Mutating a minibinder against a Burkholderiaceae RNA recognition motif

The target was an RNA recognition motif from Burkholderiaceae: MHLTVWNVPESCSEQDVREFFERELGHYAKGVTVYDAGTSNAHADLELDSDVPYVADAVARELQGRRLAGVALRVSAAPFDEEESPRG

The starting design was a helical minibinder of 82 residues: MSEKERELERLIREARSLIEEFERIIERAGEKSLPLVIWKAQLRYAKDMLESGEYSREELEELIEIMREAIRDARASIEAAQ

Predicted starting complex, target first:
Amino acid sequence: MHLTVWNVPESCSEQDVREFFERELGHYAKGVTVYDAGTSNAHADLELDSDVPYVADAVARELQGRRLAGVALRVSAAPFDEEESPRG
Amino acid sequence: MSEKERELERLIREARSLIEEFERIIERAGEKSLPLVIWKAQLRYAKDMLESGEYSREELEELIEIMREAIRDARASIEAAQ
Repeated sequence: MHLTVWNVPESCSEQDVREFFERELGHYAKGVTVYDAGTSNAHADLELDSDVPYVADAVARELQGRRLAGVALRVSAAPFDEEESPRG
Repeated sequence: MSEKERELERLIREARSLIEEFERIIERAGEKSLPLVIWKAQLRYAKDMLESGEYSREELEELIEIMREAIRDARASIEAAQ
């Protein structure tokens, strides 16, 4: 199960982001991939442990606005929501 | 009132007791190095399920087992963080 993390600070490497989520989520953070790292468009994919899929929305809410390097993150439980796709 | 309704009420009471225990664990922990996000999310799930009233006895029994495991894991994590 995957969450999308927006507003990743451009000062943060993929390792910095990974360590942050490992501190916040412990072993439940199965993987972190950062896209466009080092830019103002940096964002991440966070893979949660399959043992807790029932809490994805609540986890996104708990993470919402958490600060990484002083920047408030934005978190979504739907990394590619076709219904929210800006087609048009 | 049927015996099934009485059993359901007992299970609800146990689930609430576990929720209260988990709340105390989370409040005491208060540290960033623990997976509080997951624990708070699990607590939210349990509360929402009970408040909805939309559950079977089997679902409630499963919730109780989930909560017991979450509490055990949380306590182990707190001890390991010392």

The site on the target was largely hydrophobic. One helix supplied Tyr54, Val55, Ala58, Val59, Glu62 and Leu63, another supplied Glu24 and Leu25, and nearby loops carried Tyr28, Ser50, Val52 and Pro53. The starting binder met this surface mainly with its second helix, from Pro35 to Tyr45. All structures and changes in binding described here were computed, not measured. Each trial was built on, and compared with, the best design so far, called the reference.

In trial 1, K32R+K40E was predicted to impair engagement with the target. The binder's Lys32 lay in a loop without a stable contact, while Lys40, on the second helix, rested against target Glu62. The variant could not be placed reliably on the target. A glutamate facing Glu62 may have been repelled, although the two mutations were not tested separately.

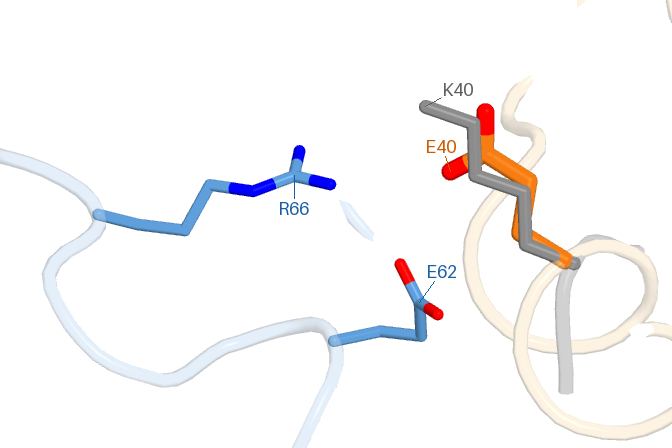
K40E beside target Glu62 and Arg66, with the old side chain in gray, the new one in orange and the target's residues in blue. Only one of the repeated predictions is pictured each time, with dashes for its possible hydrogen bonds; some don't hold up in repeat predictions, and the text doesn't count them.

In trial 2, E27S yielded a binder about equivalent to the reference in predicted affinity. Neither glutamate nor serine at this position on the binder's first helix made a lasting contact with the target. The mutation was not kept.

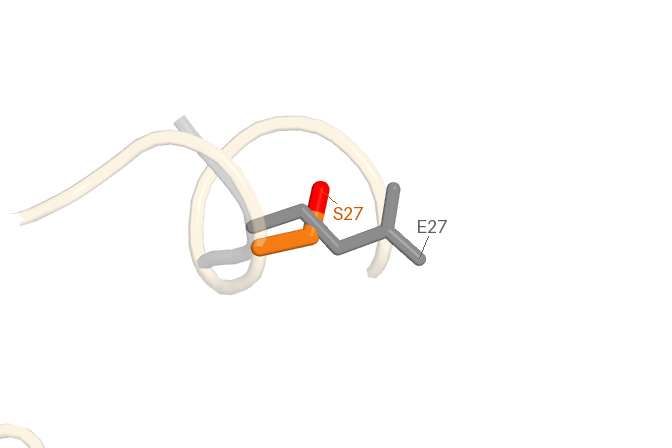
E27S, with the old binder laid onto the new pose and no target residue near enough to draw.

After K40P, in trial 3, the binder was expected to bind more loosely. The lysine that had touched target Glu62 was gone, and no dependable complex emerged. Proline lacks the backbone hydrogen that a helix needs for its hydrogen bonds, so it probably distorted the main binding helix.

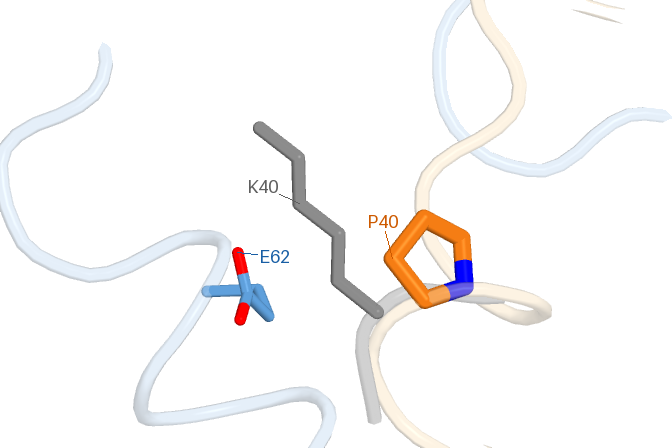
K40P beside target Glu62.

In trial 4, computed affinity after K40R stood roughly level with that of the reference. Arginine lay against target Glu62 as lysine had, though it also came near the like charge of target Arg66. Either long, positive side chain apparently served, and lysine was retained.

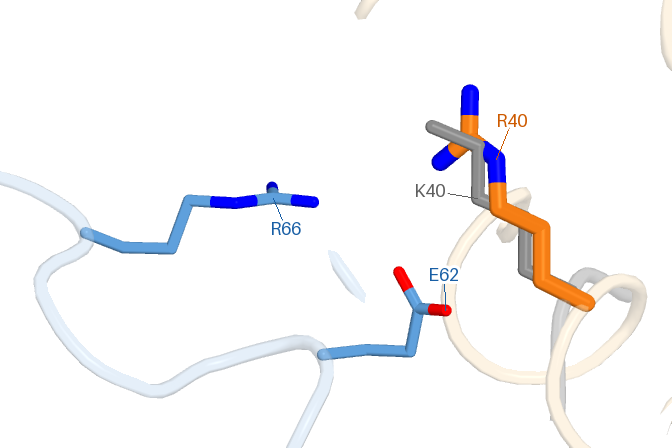
K40R with target Glu62 and Arg66.

When the binder took on K32I+R44F in trial 5, its modelled engagement was impaired. Arg44, on the binder's second helix, had touched target Ala58 and lain close to target Arg61. Phenylalanine removed that pairing of like charges, yet the variant found no convincing placement. Both mutations traded a charged side chain for a hydrophobic one, and either could have been responsible.

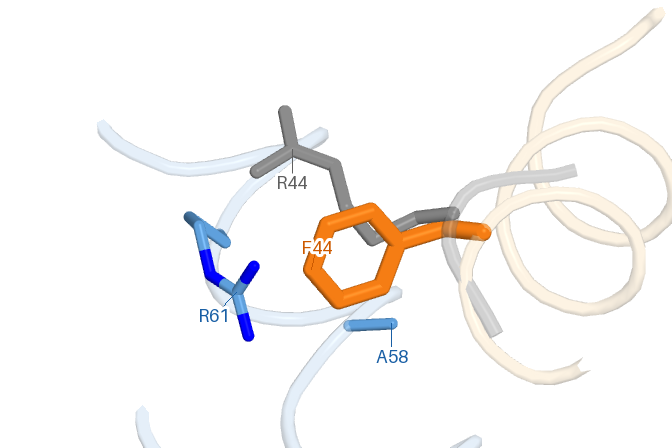
R44F with target Ala58 and Arg61.

Y45L, applied in trial 6, yielded a looser predicted binder. The binder's Tyr45 had packed against target Tyr54, and with leucine the binding mode became uncertain. Leucine is hydrophobic but lacks a broad, flat ring, which suggested that shape mattered at this position.

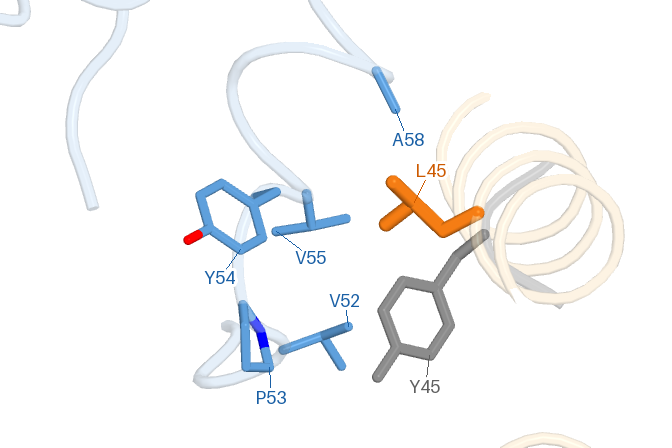
Y45L with target Val52, Pro53, Tyr54, Val55 and Ala58.

After K32P, in trial 7, the binder was predicted to bind far more tightly. Neither lysine nor proline at this loop position made a stable contact, but the binder shifted on the target. Its Leu34 gained packing against target Glu24, Leu25 and Glu62, while its Val37 left target Leu25 and Leu63 and its Lys40 left target Glu62. Proline restricts the backbone, and just ahead of the second helix it may have held the loop in a shape that presented Leu34 to the site. This variant became the reference.

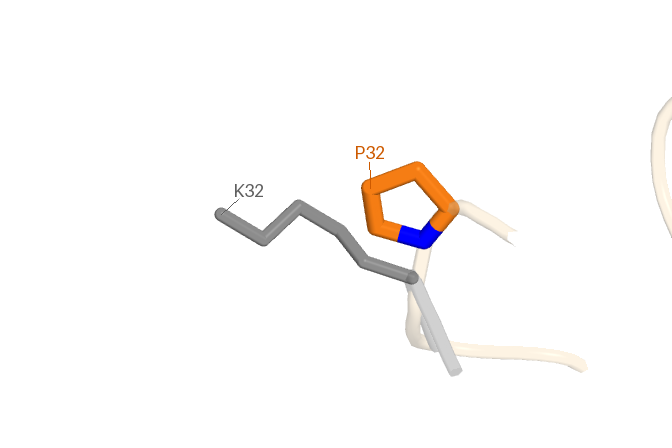
K32P, with the old binder laid onto the new pose and no target residue near enough to draw.

In trial 8, predicted affinity after P35G+E62N fell below that of the new reference. The binder's Pro35 had rested on target Leu25 and Tyr28, and glycine kept neither contact. The binder's own Glu62, on its third helix, had no steady partner on the target, nor did the asparagine. Loss of the proline ring was therefore the likelier cause, though it was not isolated.

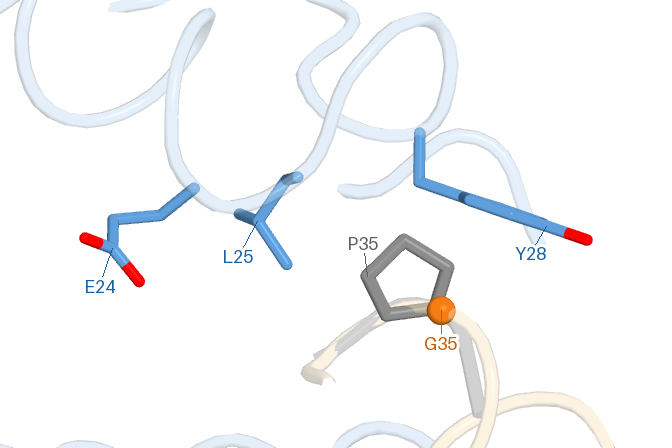
P35G with target Glu24, Leu25 and Tyr28.

With S77A, in trial 9, engagement was predicted to be greatly impaired. Ser77, on the binder's third helix, had no stable contact with the target, yet the alanine variant could not be positioned with confidence. The contacts did not explain this result.

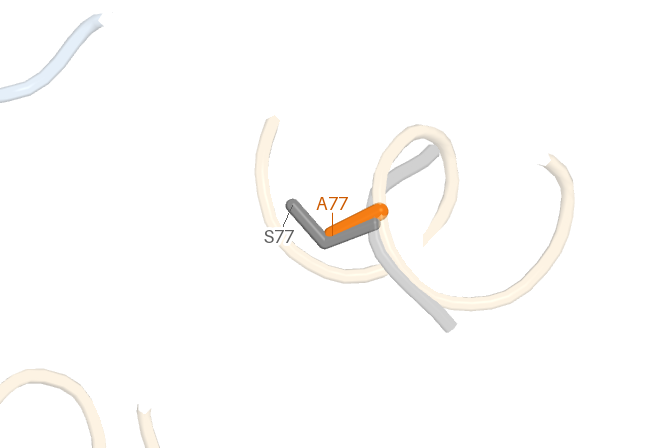
S77A, with the variant laid onto the earlier design's pose and no target residue near enough to draw.

In trial 10, W39L yielded a much looser binder in the prediction. The binder's Trp39 had formed a hydrogen bond with target Tyr28, whereas leucine only grazed that residue. New contacts, from binder Leu34 to target Val59 and from binder Gln42 to target Ser50, did not compensate. Tryptophan's reach and its ring NH, both absent from leucine, probably suited this position.

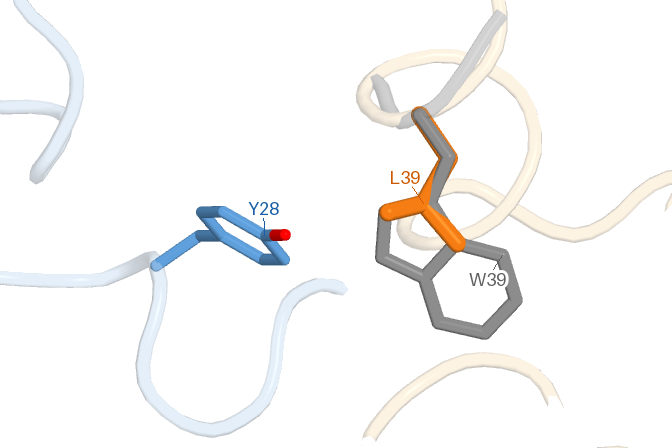
W39L beside target Tyr28.

After V37Q+Y45T, in trial 11, the binder was expected to bind far more loosely. In the reference, binder Val37 lay against target Ala58 and Glu62, and binder Tyr45 covered target Val52, Pro53 and Tyr54. The variant gave no trustworthy complex. A polar glutamine and a short threonine could each have weakened this packing, and their shares could not be separated.

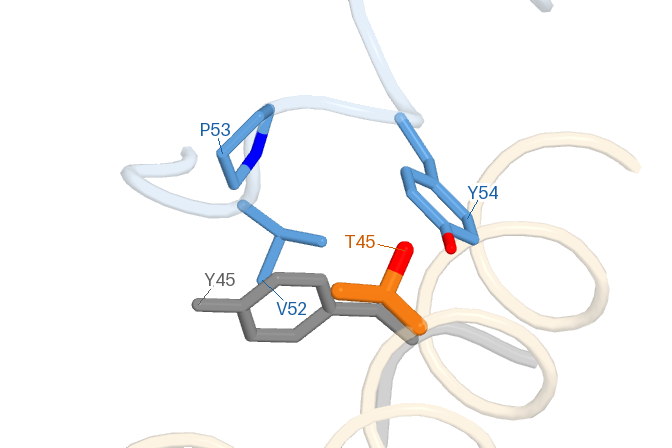
Y45T, with the variant laid onto the earlier design's pose, beside target Val52, Pro53 and Tyr54.

In trial 12, computed affinity after Y45I stood far below that of the reference. Here only the ring covering target Val52, Pro53 and Tyr54 was replaced, and again the binder had no reliable placement. Together with Y45L, this implied that an aliphatic side chain could not stand in for an aromatic one.

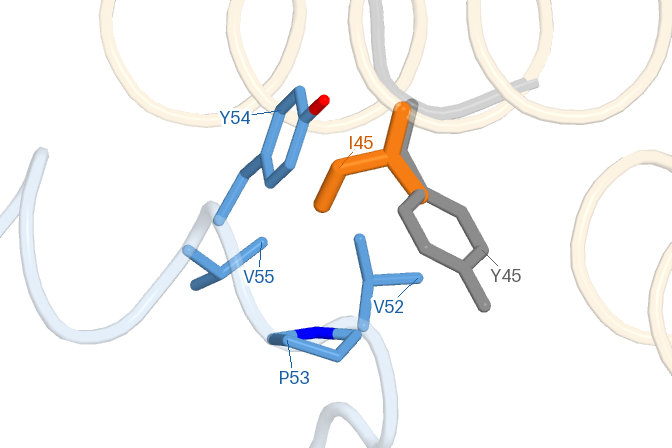
Y45I, with the variant laid onto the earlier design's pose, beside target Val52, Pro53, Tyr54 and Val55.

When the binder took on W39F+A41V in trial 13, its predicted engagement was severely impaired. Phenylalanine lost the hydrogen bond to target Tyr28 and scarcely reached it. Valine still touched target Tyr54 and Val55, as the binder's Ala41 had, but neighboring contacts gave way. Binder Val37 left target Ala58, and target Tyr54 lost both its packing with binder Arg44 and its hydrogen bond with binder Asp48. Binder Asp73 also approached the like charge of target Asp49. The bulkier valine may have wedged the surfaces apart, although both mutations could have contributed.

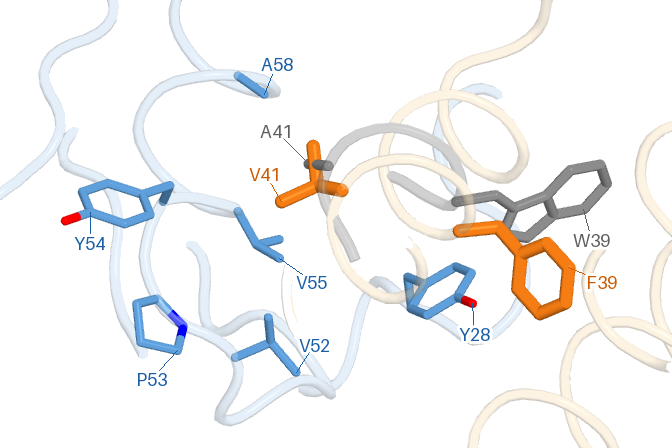
W39F+A41V with target Tyr28, Tyr54, Val55, Ala58 and neighboring residues.

W39F+I66L, applied in trial 14, yielded a looser modelled binder. Phenylalanine again failed to hold target Tyr28. On the binder's third helix, Leu66 packed against target Val52, which isoleucine had only brushed. Meanwhile binder Gln42 lost that same valine, and binder Leu34 gained target Val59. Every variant lacking Trp39 had fared worse, which pointed to the tryptophan, but the effect of I66L alone remained unknown.

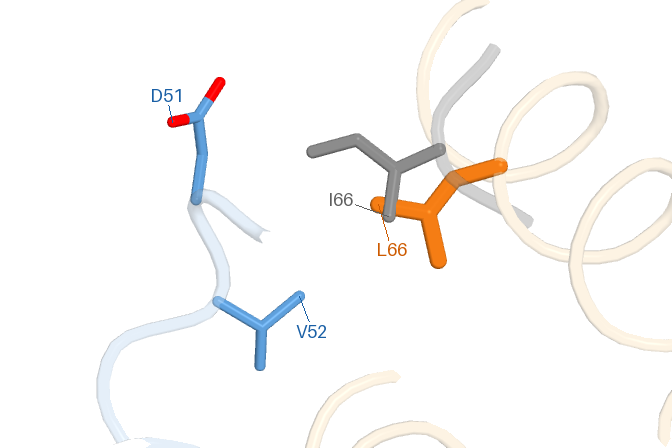
I66L with target Asp51 and Val52.

After Q42Y, in trial 15, the binder was predicted to bind much as before. Its Gln42 had touched target Val52. Tyrosine kept that contact, reached target Val55 and formed a hydrogen bond with target Ser50, while binder Leu34 gained target Val59. The position evidently had room for a ring, but the added contacts brought no clear benefit, and glutamine stayed.

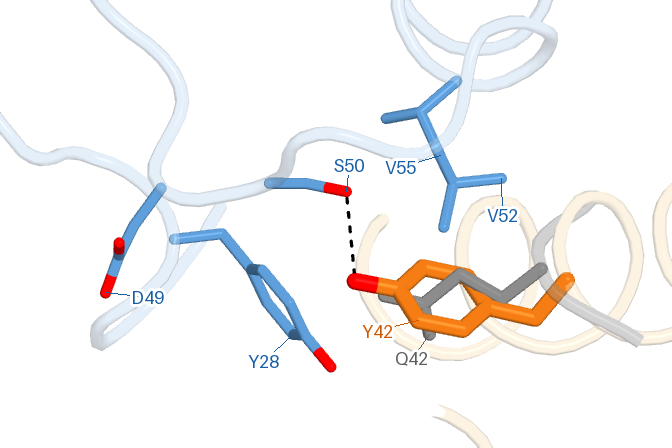
Q42Y with target Tyr28, Asp49, Ser50, Val52 and Val55.

In trial 16, predicted affinity after A41I stood far below that of the reference. The binder's Ala41 had fitted against target Tyr54 and Val55, and isoleucine kept only Val55. Binder Arg44 and Tyr45 both lost target Tyr54, and binder Val37 lost target Ala58, although binder Gln42 gained a hydrogen bond to target Ser50. This single mutation supported the inference from trial 13 that a small residue here let the helices lie close together.

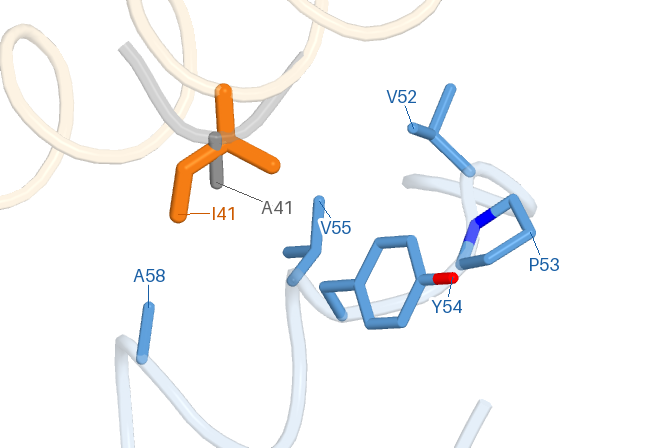
A41I with target Val52, Pro53, Tyr54, Val55 and Ala58.

With D48L, in trial 17, engagement was expected to be impaired. Asp48, late in the binder's second helix, had both packed against target Tyr54 and formed a hydrogen bond with it. Leucine preserved only the packing, so the bond, for which a carboxylate and a tyrosine hydroxyl are well matched, probably mattered.

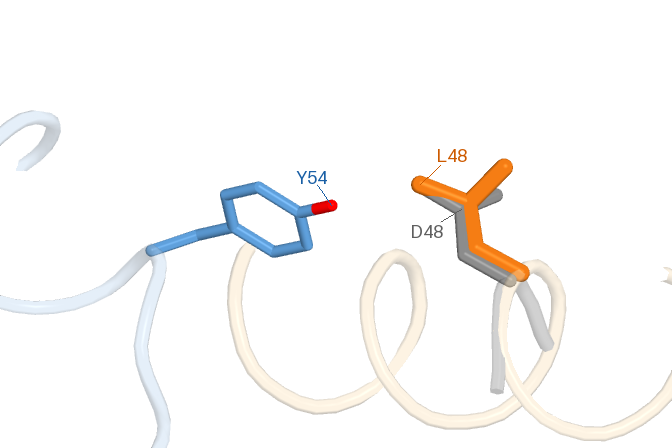
D48L beside target Tyr54.

L34Q+I38L, applied in trial 18, yielded a far looser predicted binder. The binder's Leu34 had nestled among target Glu24, Leu25, Glu62 and Leu63, and its Ile38 had rested on target Tyr28, Val55 and Val59. The variant settled into no dependable position. Glutamine may have been too polar to sit between the two target leucines, and the altered branching at position 38 may have spoiled a close fit, but neither mutation was tried alone.

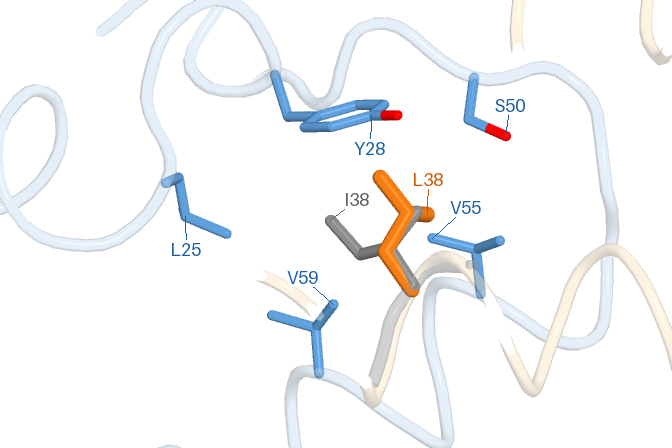
I38L, with the variant laid onto the earlier design's pose, beside target Leu25, Tyr28, Ser50, Val55 and Val59.

After R44Q+Y45F, in trial 19, the binder was predicted to bind more tightly. Its Gln44 lay against target Tyr54 as arginine had, and its Phe45 kept the tyrosine's contacts with target Val52, Pro53 and Tyr54, so the hydroxyl appeared dispensable. Binder Gln42 gained a hydrogen bond to target Ser50, but that bond had also appeared in poorer variants. The contacts thus did not fully explain the gain, and neither mutation could be credited alone. Both were kept.

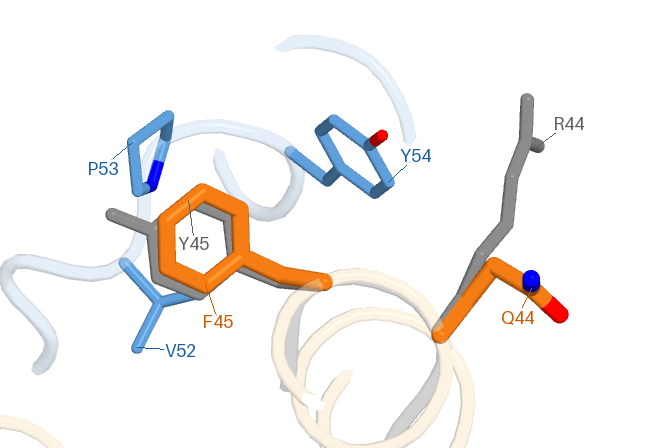
R44Q+Y45F with target Val52, Pro53 and Tyr54.

The best design overall carried K32P+R44Q+Y45F. Its interface was modelled with confidence, and it was predicted to bind far more tightly than the starting design. Its sequence was: MSEKERELERLIREARSLIEEFERIIERAGEPSLPLVIWKAQLQFAKDMLESGEYSREELEELIEIMREAIRDARASIEAAQ

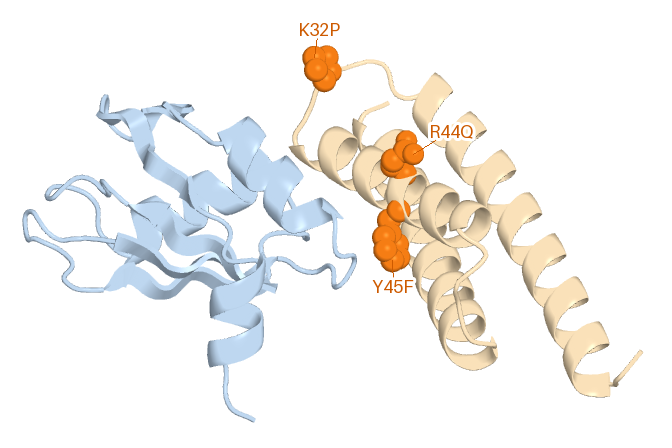
The whole final complex, with the target in pale blue, the binder in pale orange and the side chains changed by K32P+R44Q+Y45F as orange spheres.

Against this target, the predictions favored a binder that laid one helix closely along the hydrophobic site. At the start of that helix, the nonpolar Leu34, Pro35, Val37 and Ile38 covered the patch around target Leu25, Tyr28, Ala58 and Val59, apparently helped into place by Pro32 in the preceding loop. Binder position 39 did best with tryptophan, which could form a hydrogen bond to target Tyr28. Around target Tyr54, the favored binder residues were a small alanine at 41, an aromatic ring at 45 and a hydrogen-bonding aspartate at 48, with glutamine at 44 accompanying Phe45. Binder position 42 accepted either glutamine or tyrosine.

The predictions disfavored added bulk at binder position 41, a nonaromatic side chain at 45, a proline in the middle of the binding helix, and loss of the hydrogen bonds to target Tyr28 and Tyr54. Variants with glutamine at binder position 34 or 37, or glycine at 35, also fared poorly, though each carried a second mutation. Finally, the predictions favored keeping binder Ser77, which, like Pro32, mattered without any stable contact with the target.